The target was a MarR family transcriptional regulator from Phyllobacteriaceae, a protein with a winged helix-turn-helix fold. The binder was an antibody Fv.

Target sequence: MENQLGQLSKAIAFLAEFRKLDSEMQMQTALIFLLIAKDEGCSVRDLEQLTGLTSASCSRNVAALSDVGRKGNPGHNLVAVKVDADDRRQRNLFLTTKGRAVLASALEGFRNAD

Starting design: VH: QVQLQESGAEVMKPGASVKISCKATGYTLATGSMEWVKQRPGHGLEWIGEIWSLYRLIYYNEKFKGKATFTADTSSNTAYMQLSSLTSEDSAVYYCAREFMGRSYWGQGTTLTVSS VL: DIELTQSPATLSVTPGDSVSLSCRASQSVLSLLHWYQQKSHESPRLLIKYATQSISGIPSRFSGSGSGTDFTLSINSVETEDFGMYFCQQNLLQPYTFGGGTKLEIK

Predicted structure:
Amino acid sequence: MENQLGQLSKAIAFLAEFRKLDSEMQMQTALIFLLIAKDEGCSVRDLEQLTGLTSASCSRNVAALSDVGRKGNPGHNLVAVKVDADDRRQRNLFLTTKGRAVLASALEGFRNAD
Amino acid sequence: QVQLQESGAEVMKPGASVKISCKATGYTLATGSMEWVKQRPGHGLEWIGEIWSLYRLIYYNEKFKGKATFTADTSSNTAYMQLSSLTSEDSAVYYCAREFMGRSYWGQGTTLTVSS
Amino acid sequence: DIELTQSPATLSVTPGDSVSLSCRASQSVLSLLHWYQQKSHESPRLLIKYATQSISGIPSRFSGSGSGTDFTLSINSVETEDFGMYFCQQNLLQPYTFGGGTKLEIK
């Protein structure tokens, strides 16, 4: 059941959920989505620290995940950006309802809560 | 704003079970997660595991598998940890904890004493 | 399990001294390494997240550095309120783990 082949199938199904959104989704984009999901309310600076990417690169990936998108392409609407109440230059990152639904589908093979 | 309030101290006999509660305010447990941590003098802090109700994910540290059981009641916004088959090794302070909005929130701790 | 080794186990210092606490991971935790302070009979308090990131309300004398496997918490000009236990924690791979702690005490 939880042998090596079963774990590979869960990983493939996980990746397939992201490919439904964009068959050529960059790994960095998916990684940033998961990091936000892990720590909702994190900042772009947190993502820079966690990924080693530049501020510009993190911002482009967040835009791709949001309802803003990137040049010429609509966003996936998985992430919402909110201005921090205490620092207007800081943006805090959260999952949208769609983002949570996509994550739930991607994590389906790992469910065990009861 | 976020507050985690645990149930009070417990004194139990070996072999019994106990259920520790962690009520959250300012944080919605239905879409969030909760972690549990054990602290004994001389053993430091031990992560017991976490529950993430929305995604139906529960992880138990192998050391606590079969010992600890997590549940959550989203209607009361309360997480629970049950400890079974208590021994003196279970005497400790138990914390619920959650990282949210760039901060870490901890319950006040529940002291469990298991004495024969 | 990822083992976190903190050193030294105890630091005896005079208020005003500057100190560094070490945390070493048995394998890379990237930057998912966090520093906590715990005073007697209190819950742990987060000082630094993601190895280097400051926390609102924490004095600026606390700073963190490092990535991968080697991490340092620095306290510039220790104050009497800083004495207590310091723990590092990783949350990259379950089970999440804590270091054994460094006790900061008055000389």
């Amino acid at each position: 059941m939880e042998n090596q082949l079963g774990q590979l199938s869960k990983a493939i199904a996980f990746l397939a959920e992201f490919r439904k959104l964009d068959s050529e989704m960059q790994m960095q984009t998916a990684l940033i989505f998961l990091l936000i999901a892990k720590d909702e309310g994190c900042s772009v600076r947190d993502l820079e620290q966690l990924t080693g990417l530049t501020s510009a690169s993190c911002s482009r990936n967040v835009a791709a995940l949001s309802d803003v998108g990137r040049k010429g392409n609509p966003g996936h609407n998985l992430v919402a950006v909110k201005v921090d109440a205490d620092d207007r230059r800081q943006r805090n990152l959260f999952l949208t309802t769609k983002g949570r639904a996509v994550l739930a589908s991607a994590l389906e093979g790992f469910r065990n809560a009861d | 704003q976020v507050q985690l309030q645990e149930s009070g101290a417990e004194v139990m006999k070996p072999g019994a079970s106990v259920k520790i509660s962690c009520k959250a305010t300012g944080y919605t447990l239905a879409t969030g997660s909760m972690e549990w941590v054990k602290q004994r003098p001389g053993h430091g802090l031990e992560w017991i595991g976490e529950i993430w109700s929305l995604y139906r994910l529960i992880y138990y540290n192998e050391k606590f598998k079969g010992k600890a059981t997590f549940t959550a009641d989203t209607s009361s916004n309360t997480a629970y940890m049950q400890l079974s088959s208590l021994t003196s090794e279970d005497s400790a302070v138990y914390y619920c904890a959650r990282e949210f909005m760039g901060r870490s929130y901890w319950g006040q701790g529940t002291t469990l004493t298991v004495s024969s | 399990d990822i083992e976190l080794t903190q050193s030294p186990a105890t630091l005896s210092v005079t208020p005003g001294d500057s100190v560094s606490l070490s945390c070493r991971a048995s394998q890379s935790v990237l930057s998912l390494l966090h520093w906590y302070q715990q005073k007697s009979h209190e819950s742990p308090r987060l000082l630094i997240k993601y190895a280097t990131q400051s926390i609102s309300g924490i004095p600026s004398r606390f700073s963190g550095s490092g990535s991968g496997t080697d991490f340092t918490l620095s306290i510039n000009s220790v104050e009497t309120e800083d004495f207590g236990m310091y723990f590092c924690q990783q949350n990259l791979l379950q089970p999440y783990t804590f270091g054994g702690g460094t006790k900061l005490e008055i000389k």

The site had a polar part, running from helical K38 through loop residues D39 and E40 to a helix bearing D46, Q49 and L50. The light chain and CDR-H3 lay there. CDR-H2 covered a more hydrophobic helix, R100 to F110, and the tail beyond it.

Binder residues carry the prefix H: or L: and are numbered sequentially along each chain; unprefixed residues are the target's. Nothing was measured: all structures and binding effects were computed. Each mutant was made from, and compared with, the best design so far, called the template.

The first mutant combined H:Y55->R, H:I58->V and L:S31->E. H:Y55 had rested on L103, A104 and L107, H:I58 had met N112 and A113, and L:S31 had hydrogen-bonded to Q49. For this mutant, predicted affinity fell sharply. No reliable complex emerged. Arginine on a hydrophobic patch was a plausible culprit, but the mutations could not be separated.

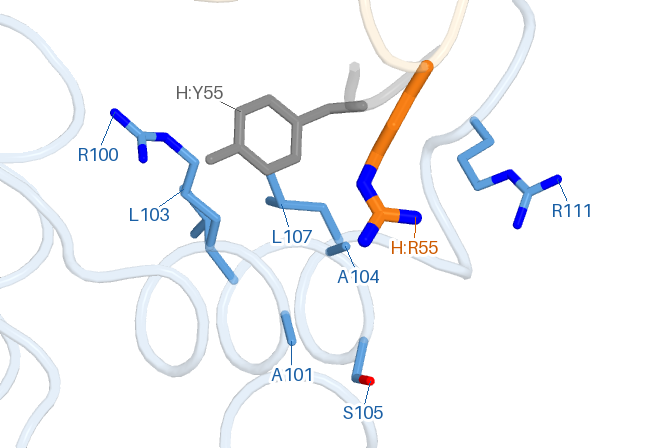
H:Y55->R on the earlier pose near L103, A104 and L107, with the old side chain gray, the new one orange and target residues blue. In every panel, a dashed line is a polar contact in that particular model; the discussion ignores those that don't recur across predictions.

Next, H:Y55->R was paired with H:I58->L, again altering the residues on the hydrophobic helix and the tail. The consequence was much worse predicted binding. The Fv again could not be placed with confidence. Suspicion grew on the shared arginine, whose charge would be costly to bury against leucines, though it was not tested alone.

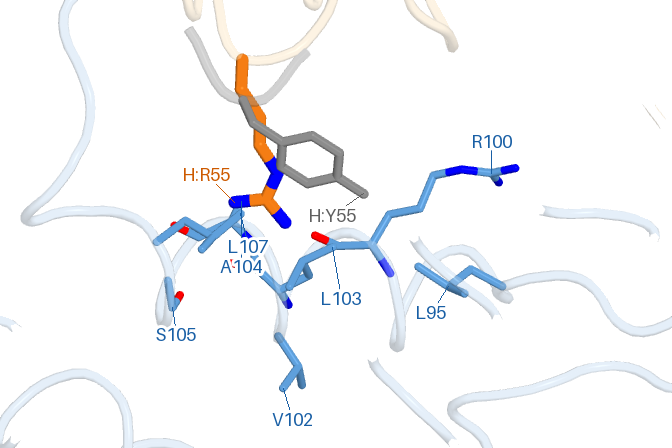
H:Y55->R laid onto the earlier pose, with R100, L103, A104 and L107.

L:N91->G removed the side chain of a CDR-L3 residue that had made a backbone hydrogen bond to K38. When it was introduced, the computed verdict was severe impairment. The binding mode became uncertain. Glycine retains the backbone's bonding groups, so asparagine may have mattered by shaping the loop.

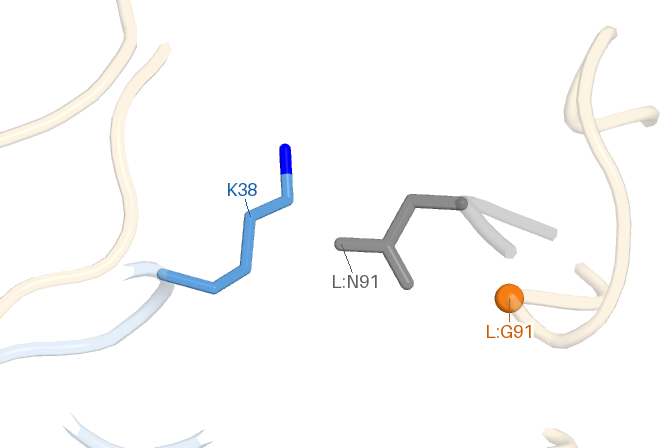
L:N91->G beside K38.

H:W52->F, H:R56->S and L:Y96->I came together. H:W52 had grazed A37, H:R56 had lain against R111 and A113 while bonding to the tail's backbone, and L:Y96 had hydrogen-bonded to K38. This mutant's modelled affinity decreased greatly, and it had no dependable pose. Isoleucine cannot replace a tyrosine's hydrogen bond, but either heavy-chain mutation could also have contributed.

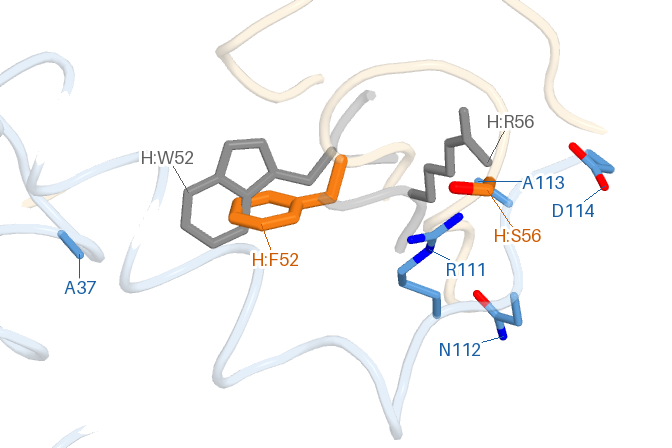
H:R56->S and H:W52->F laid onto the earlier pose, with A37, R111 and N112.

H:Y55->V put a small, branched side chain in place of the ring on L103, A104 and L107. After this mutation, the binder was predicted to bind more loosely. Valine touched the same residues and H:W52 reached L103, but L:T52 lost its hydrogen bond to Q49 and L:Q53 its packing there. Hydrophobicity alone apparently could not replace the fit of a whole tyrosine.

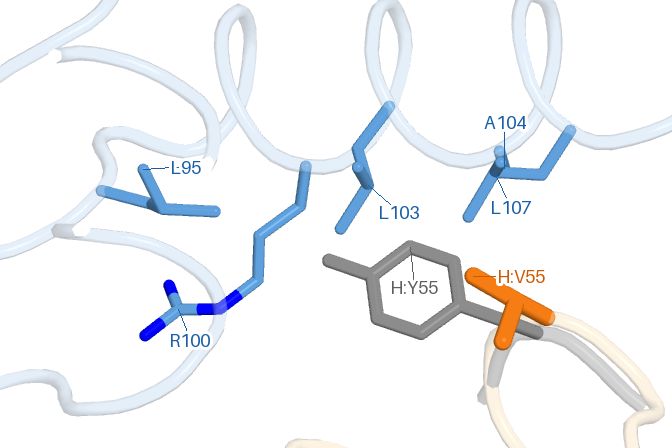
H:Y55->V against L103, A104 and L107.

H:I58->Y enlarged the residue that had packed on A113 and made a backbone hydrogen bond to N112. The prediction flagged a loss of affinity. The bond survived, packing moved from A113 to N112, and H:R56 gained a salt bridge with D114. The ring perhaps displaced the tail, although these contacts did not clearly explain the loss.

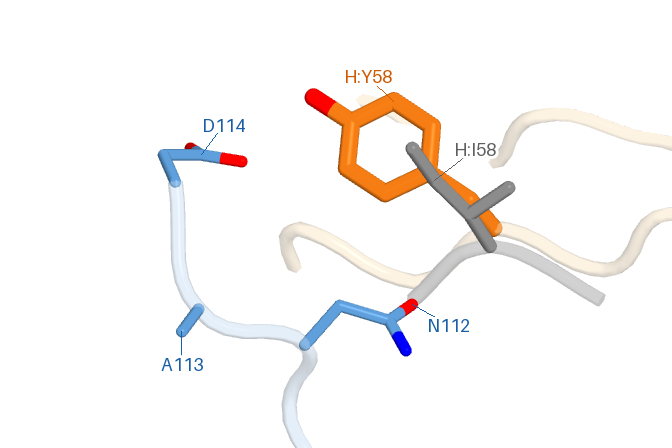
H:I58->Y near N112, A113 and D114.

L:N91->Y placed an aromatic ring at the position with the backbone bond to K38. Predicted affinity dropped far below the template's, and no trustworthy arrangement was found. Since glycine had fared similarly, the loop seemed to depend on asparagine's particular shape or polarity.

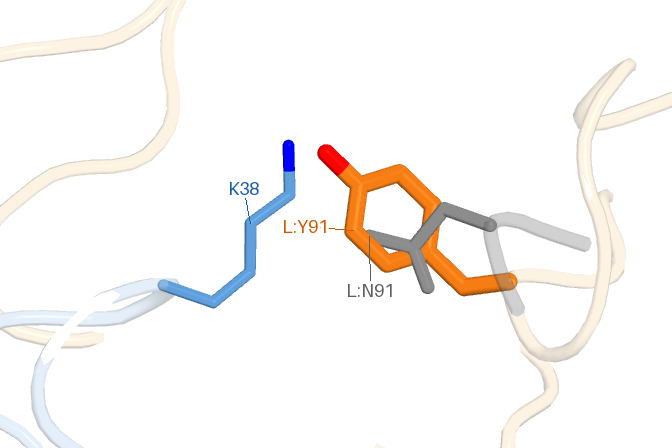
L:N91->Y beside K38.

Another mutant joined H:G102->A, L:L32->N and L:K49->E. H:G102 had brushed D39, L:L32 had packed on K38 and L50, and framework residue L:K49 had formed a salt bridge with D46. Here computed binding worsened greatly, leaving no credible complex. Glutamate facing D46 should repel it, and asparagine is a poor partner for L50, but neither effect was isolated.

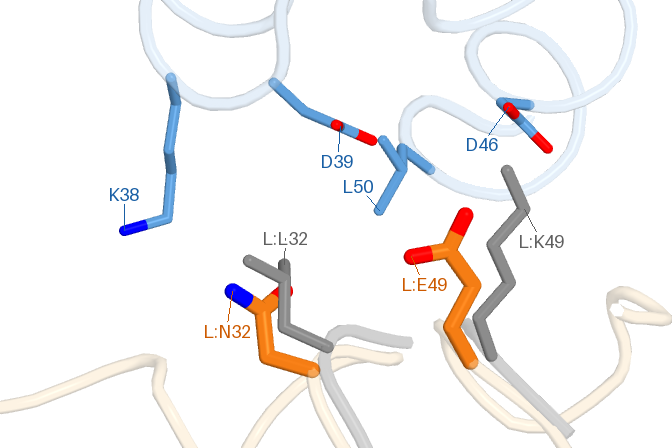
L:L32->N and L:K49->E laid onto the earlier pose, with K38, D39, D46 and L50.

L:Y50->K was combined with L:N91->W. The tyrosine had hydrogen-bonded to D39 and Q49 and packed on D46 and L50; the asparagine had bonded to K38. The modelled verdict was impairment. Lysine formed salt bridges with D39 and D46, while tryptophan kept the backbone bond and packed on K38 and D39. However, L:K49 lost its salt bridge, L:L32 left K38, and H:M101 lost its backbone bond to E40. The new contacts seemingly came at the expense of better ones.

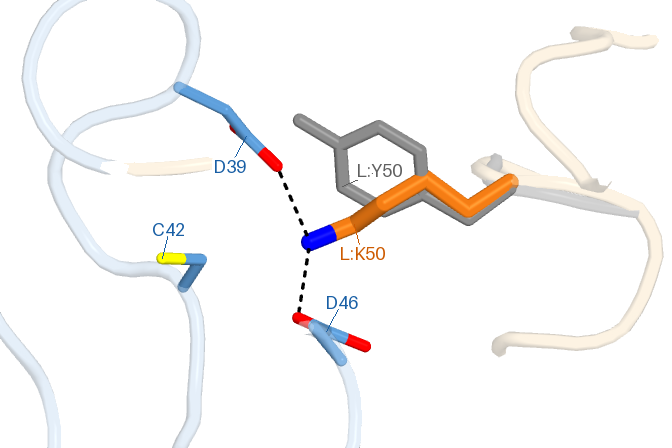
L:Y50->K with D39, C42 and D46, the old binder laid onto the new pose.

H:I58->L was then made alone, at the residue touching N112 and A113. Its predicted affinity roughly matched the template's, which was kept. Leucine preserved both the backbone bond and the packing, suggesting that a similar aliphatic side chain sufficed. This also pointed to H:Y55->R as the main liability in their earlier pairing.

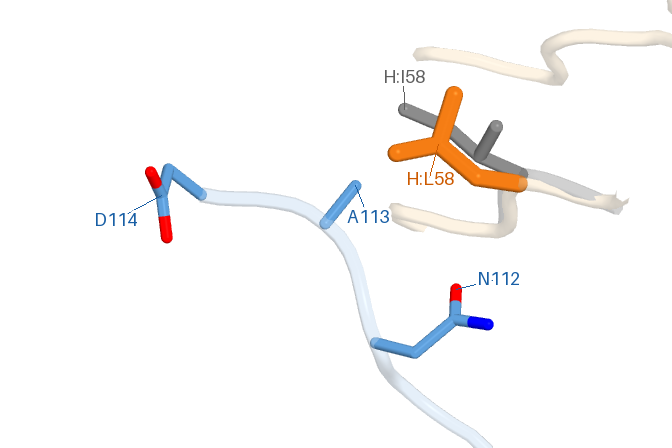
H:I58->L near N112, A113 and D114.

H:Y55->R, H:L57->K and H:F100->L followed. H:Y55 had covered L103, A104 and L107, H:L57 had packed on F110, and H:F100 had only skimmed E40. After these mutations, the binder was expected to bind far more loosely. Its position could not be established. Added positive charge probably suited a hydrophobic helix flanked by R100 and R111 poorly, though the share of H:F100->L was unknown.

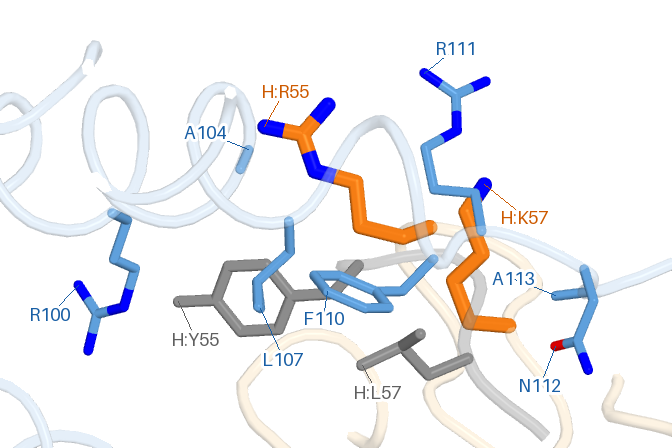
H:Y55->R and H:L57->K laid onto the earlier pose, with L107, F110 and R111.

H:T31->I and H:F100->W changed residues in CDR-H1 and CDR-H3 that had made only glancing contact with R100 and E40, respectively. The model flagged an affinity gain, and this mutant became the template. Isoleucine now packed on R100, presumably along the arginine's hydrocarbon stem, while tryptophan still hardly reached E40. The added packing offered an explanation, but credit belonged to the pair.

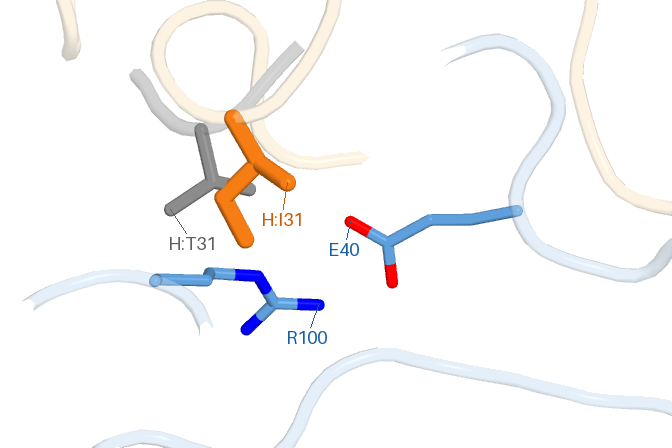
H:T31->I with R100 and E40.

H:M101->N replaced a methionine that had packed on strand residue F94 and bonded backbone to backbone with E40. For this mutant, predicted affinity rose, and the mutation was carried forward. Asparagine kept both interactions and added a hydrogen bond to N92, while H:W100 settled against E40. A short amide probably suited this partly polar spot better than a long nonpolar chain.

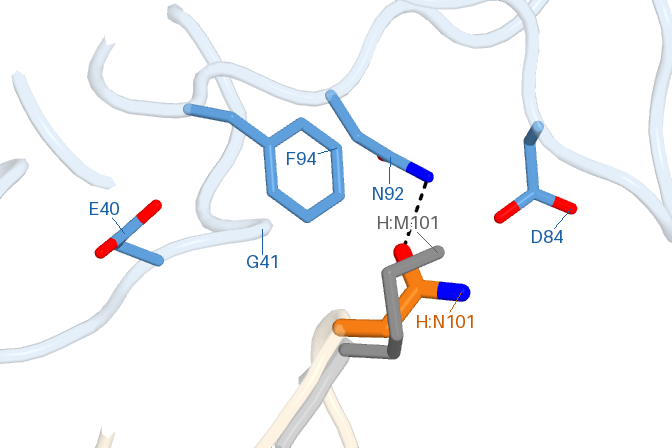
H:M101->N among E40, N92 and F94.

H:S33->G, H:E99->M and L:I55->M were made together. H:S33 and L:I55 had no lasting target contact, whereas H:E99 had sat close to the like-charged D39. Computed binding improved, and all three mutations entered the template. H:M99 only brushed D39, and the other two still made no steady contact. Relief of charge repulsion was the likeliest reason, though indirect effects of the others remained possible.

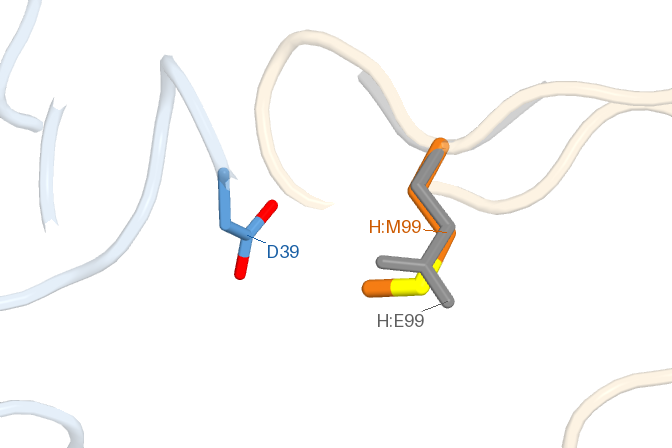
H:E99->M beside D39.

H:R56->S was paired with H:G102->A. The arginine had packed on R111 despite their like charges and made a backbone bond with N112; the glycine had lightly touched E40 and G41. With these introduced, the predicted verdict was severe impairment. Serine still touched R111 but lost the N112 bond. Alanine gained a backbone bond to D39 and packed on G41, yet H:W100 left E40, and H:N101 lost both E40 and F94. The added methyl may have shifted CDR-H3, but both loops had lost anchors, so blame remained shared.

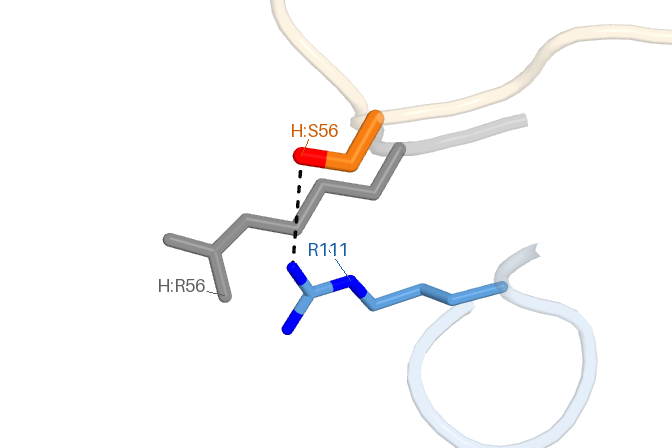
H:R56->S beside R111.

L:L32->F enlarged the CDR-L1 side chain lying on K38 and L50. Modelled affinity was about level with the template's, and the mutation was not retained. Phenylalanine kept those contacts and also reached L35. The position apparently had room for a larger hydrophobe without rewarding it.

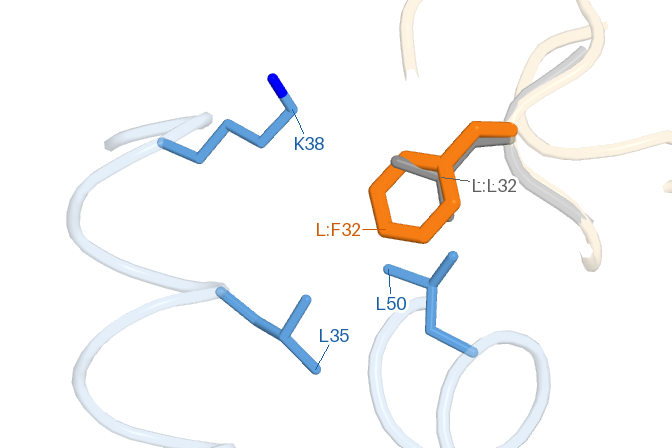
L:L32->F with L35, K38 and L50.

H:Y55->F removed only the hydroxyl from the ring on L103, A104 and L107. Afterward, the binder was predicted to bind more loosely. The ring kept its partners and H:M99 packed on D39, but L:Q53 slipped off Q49. No hydrogen bond had been seen for the hydroxyl, so the contacts left the preference for tyrosine largely unexplained.

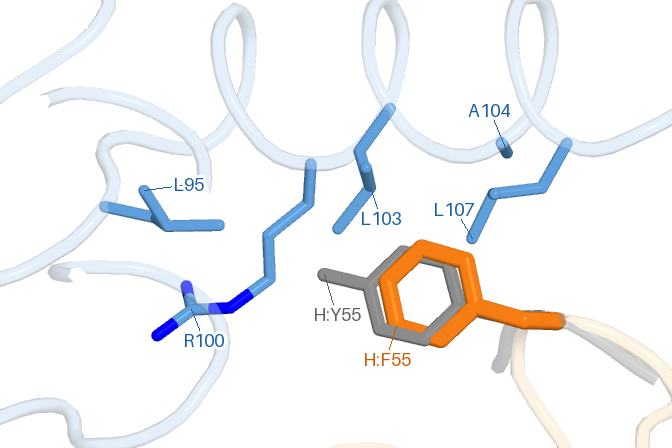
H:Y55->F against L103, A104 and L107.

L:Q53->L made a CDR-L2 residue that had packed on R45 and Q49 nonpolar. The prediction flagged essentially no change in affinity, and the template stayed. Leucine kept that packing and added D46, while L:K49 lost a salt bridge with D39, L:Y50 its packing on D39, and L:T52 its packing on Q49. Gains and losses may have cancelled.

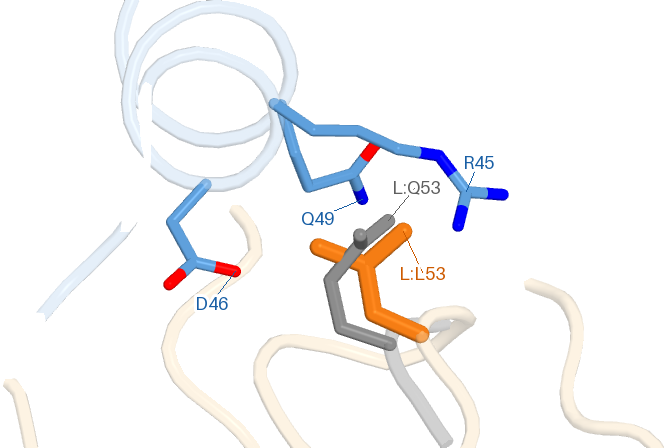
L:Q53->L with R45, D46 and Q49.

The best design therefore carried H:T31->I, H:S33->G, H:E99->M, H:F100->W, H:M101->N and L:I55->M. It was predicted to bind far better than the start, with a confidently modelled interface. That model also showed a salt bridge from H:R103 to D86, but not the earlier hydrogen bond from H:N101 to N92.

Final design: VH: QVQLQESGAEVMKPGASVKISCKATGYTLAIGGMEWVKQRPGHGLEWIGEIWSLYRLIYYNEKFKGKATFTADTSSNTAYMQLSSLTSEDSAVYYCARMWNGRSYWGQGTTLTVSS VL: DIELTQSPATLSVTPGDSVSLSCRASQSVLSLLHWYQQKSHESPRLLIKYATQSMSGIPSRFSGSGSGTDFTLSINSVETEDFGMYFCQQNLLQPYTFGGGTKLEIK

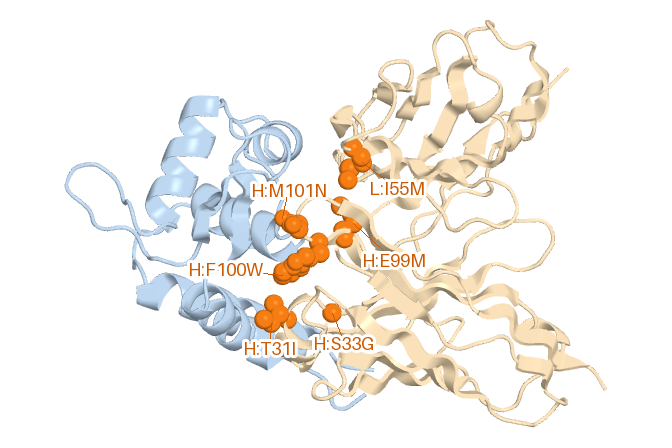
The whole final complex, with the target pale blue, the binder pale orange and side chains that differ from the start as orange spheres.

On the hydrophobic helix, the predictions favored tyrosine at H:55 over valine, phenylalanine and, in every combination tried, arginine. Aliphatic residues flanked it, with H:I31 and H:L54 on R100 and H:L57 on F110. Along the tail, they favored keeping H:R56 and using isoleucine or leucine, rather than tyrosine, at H:58.

Around K38 and the acidic residues, they favored asparagine at H:101 and L:91, and designs with tryptophan at H:100, an uncharged H:99 and glycine at H:102. The best design also kept L:K49 against D39 and D46, L:Y50 and L:Y96 as hydrogen-bonding aromatics, and the hydroxyl-bearing L:S31 and L:T52 at Q49. L:32 accepted leucine or phenylalanine, and L:53 glutamine or leucine. Taken together, the predictions argued against positive charge on the hydrophobic helix, acidic residues facing D39 or D46, and new contacts that cost the backbone bonds to E40 and N112.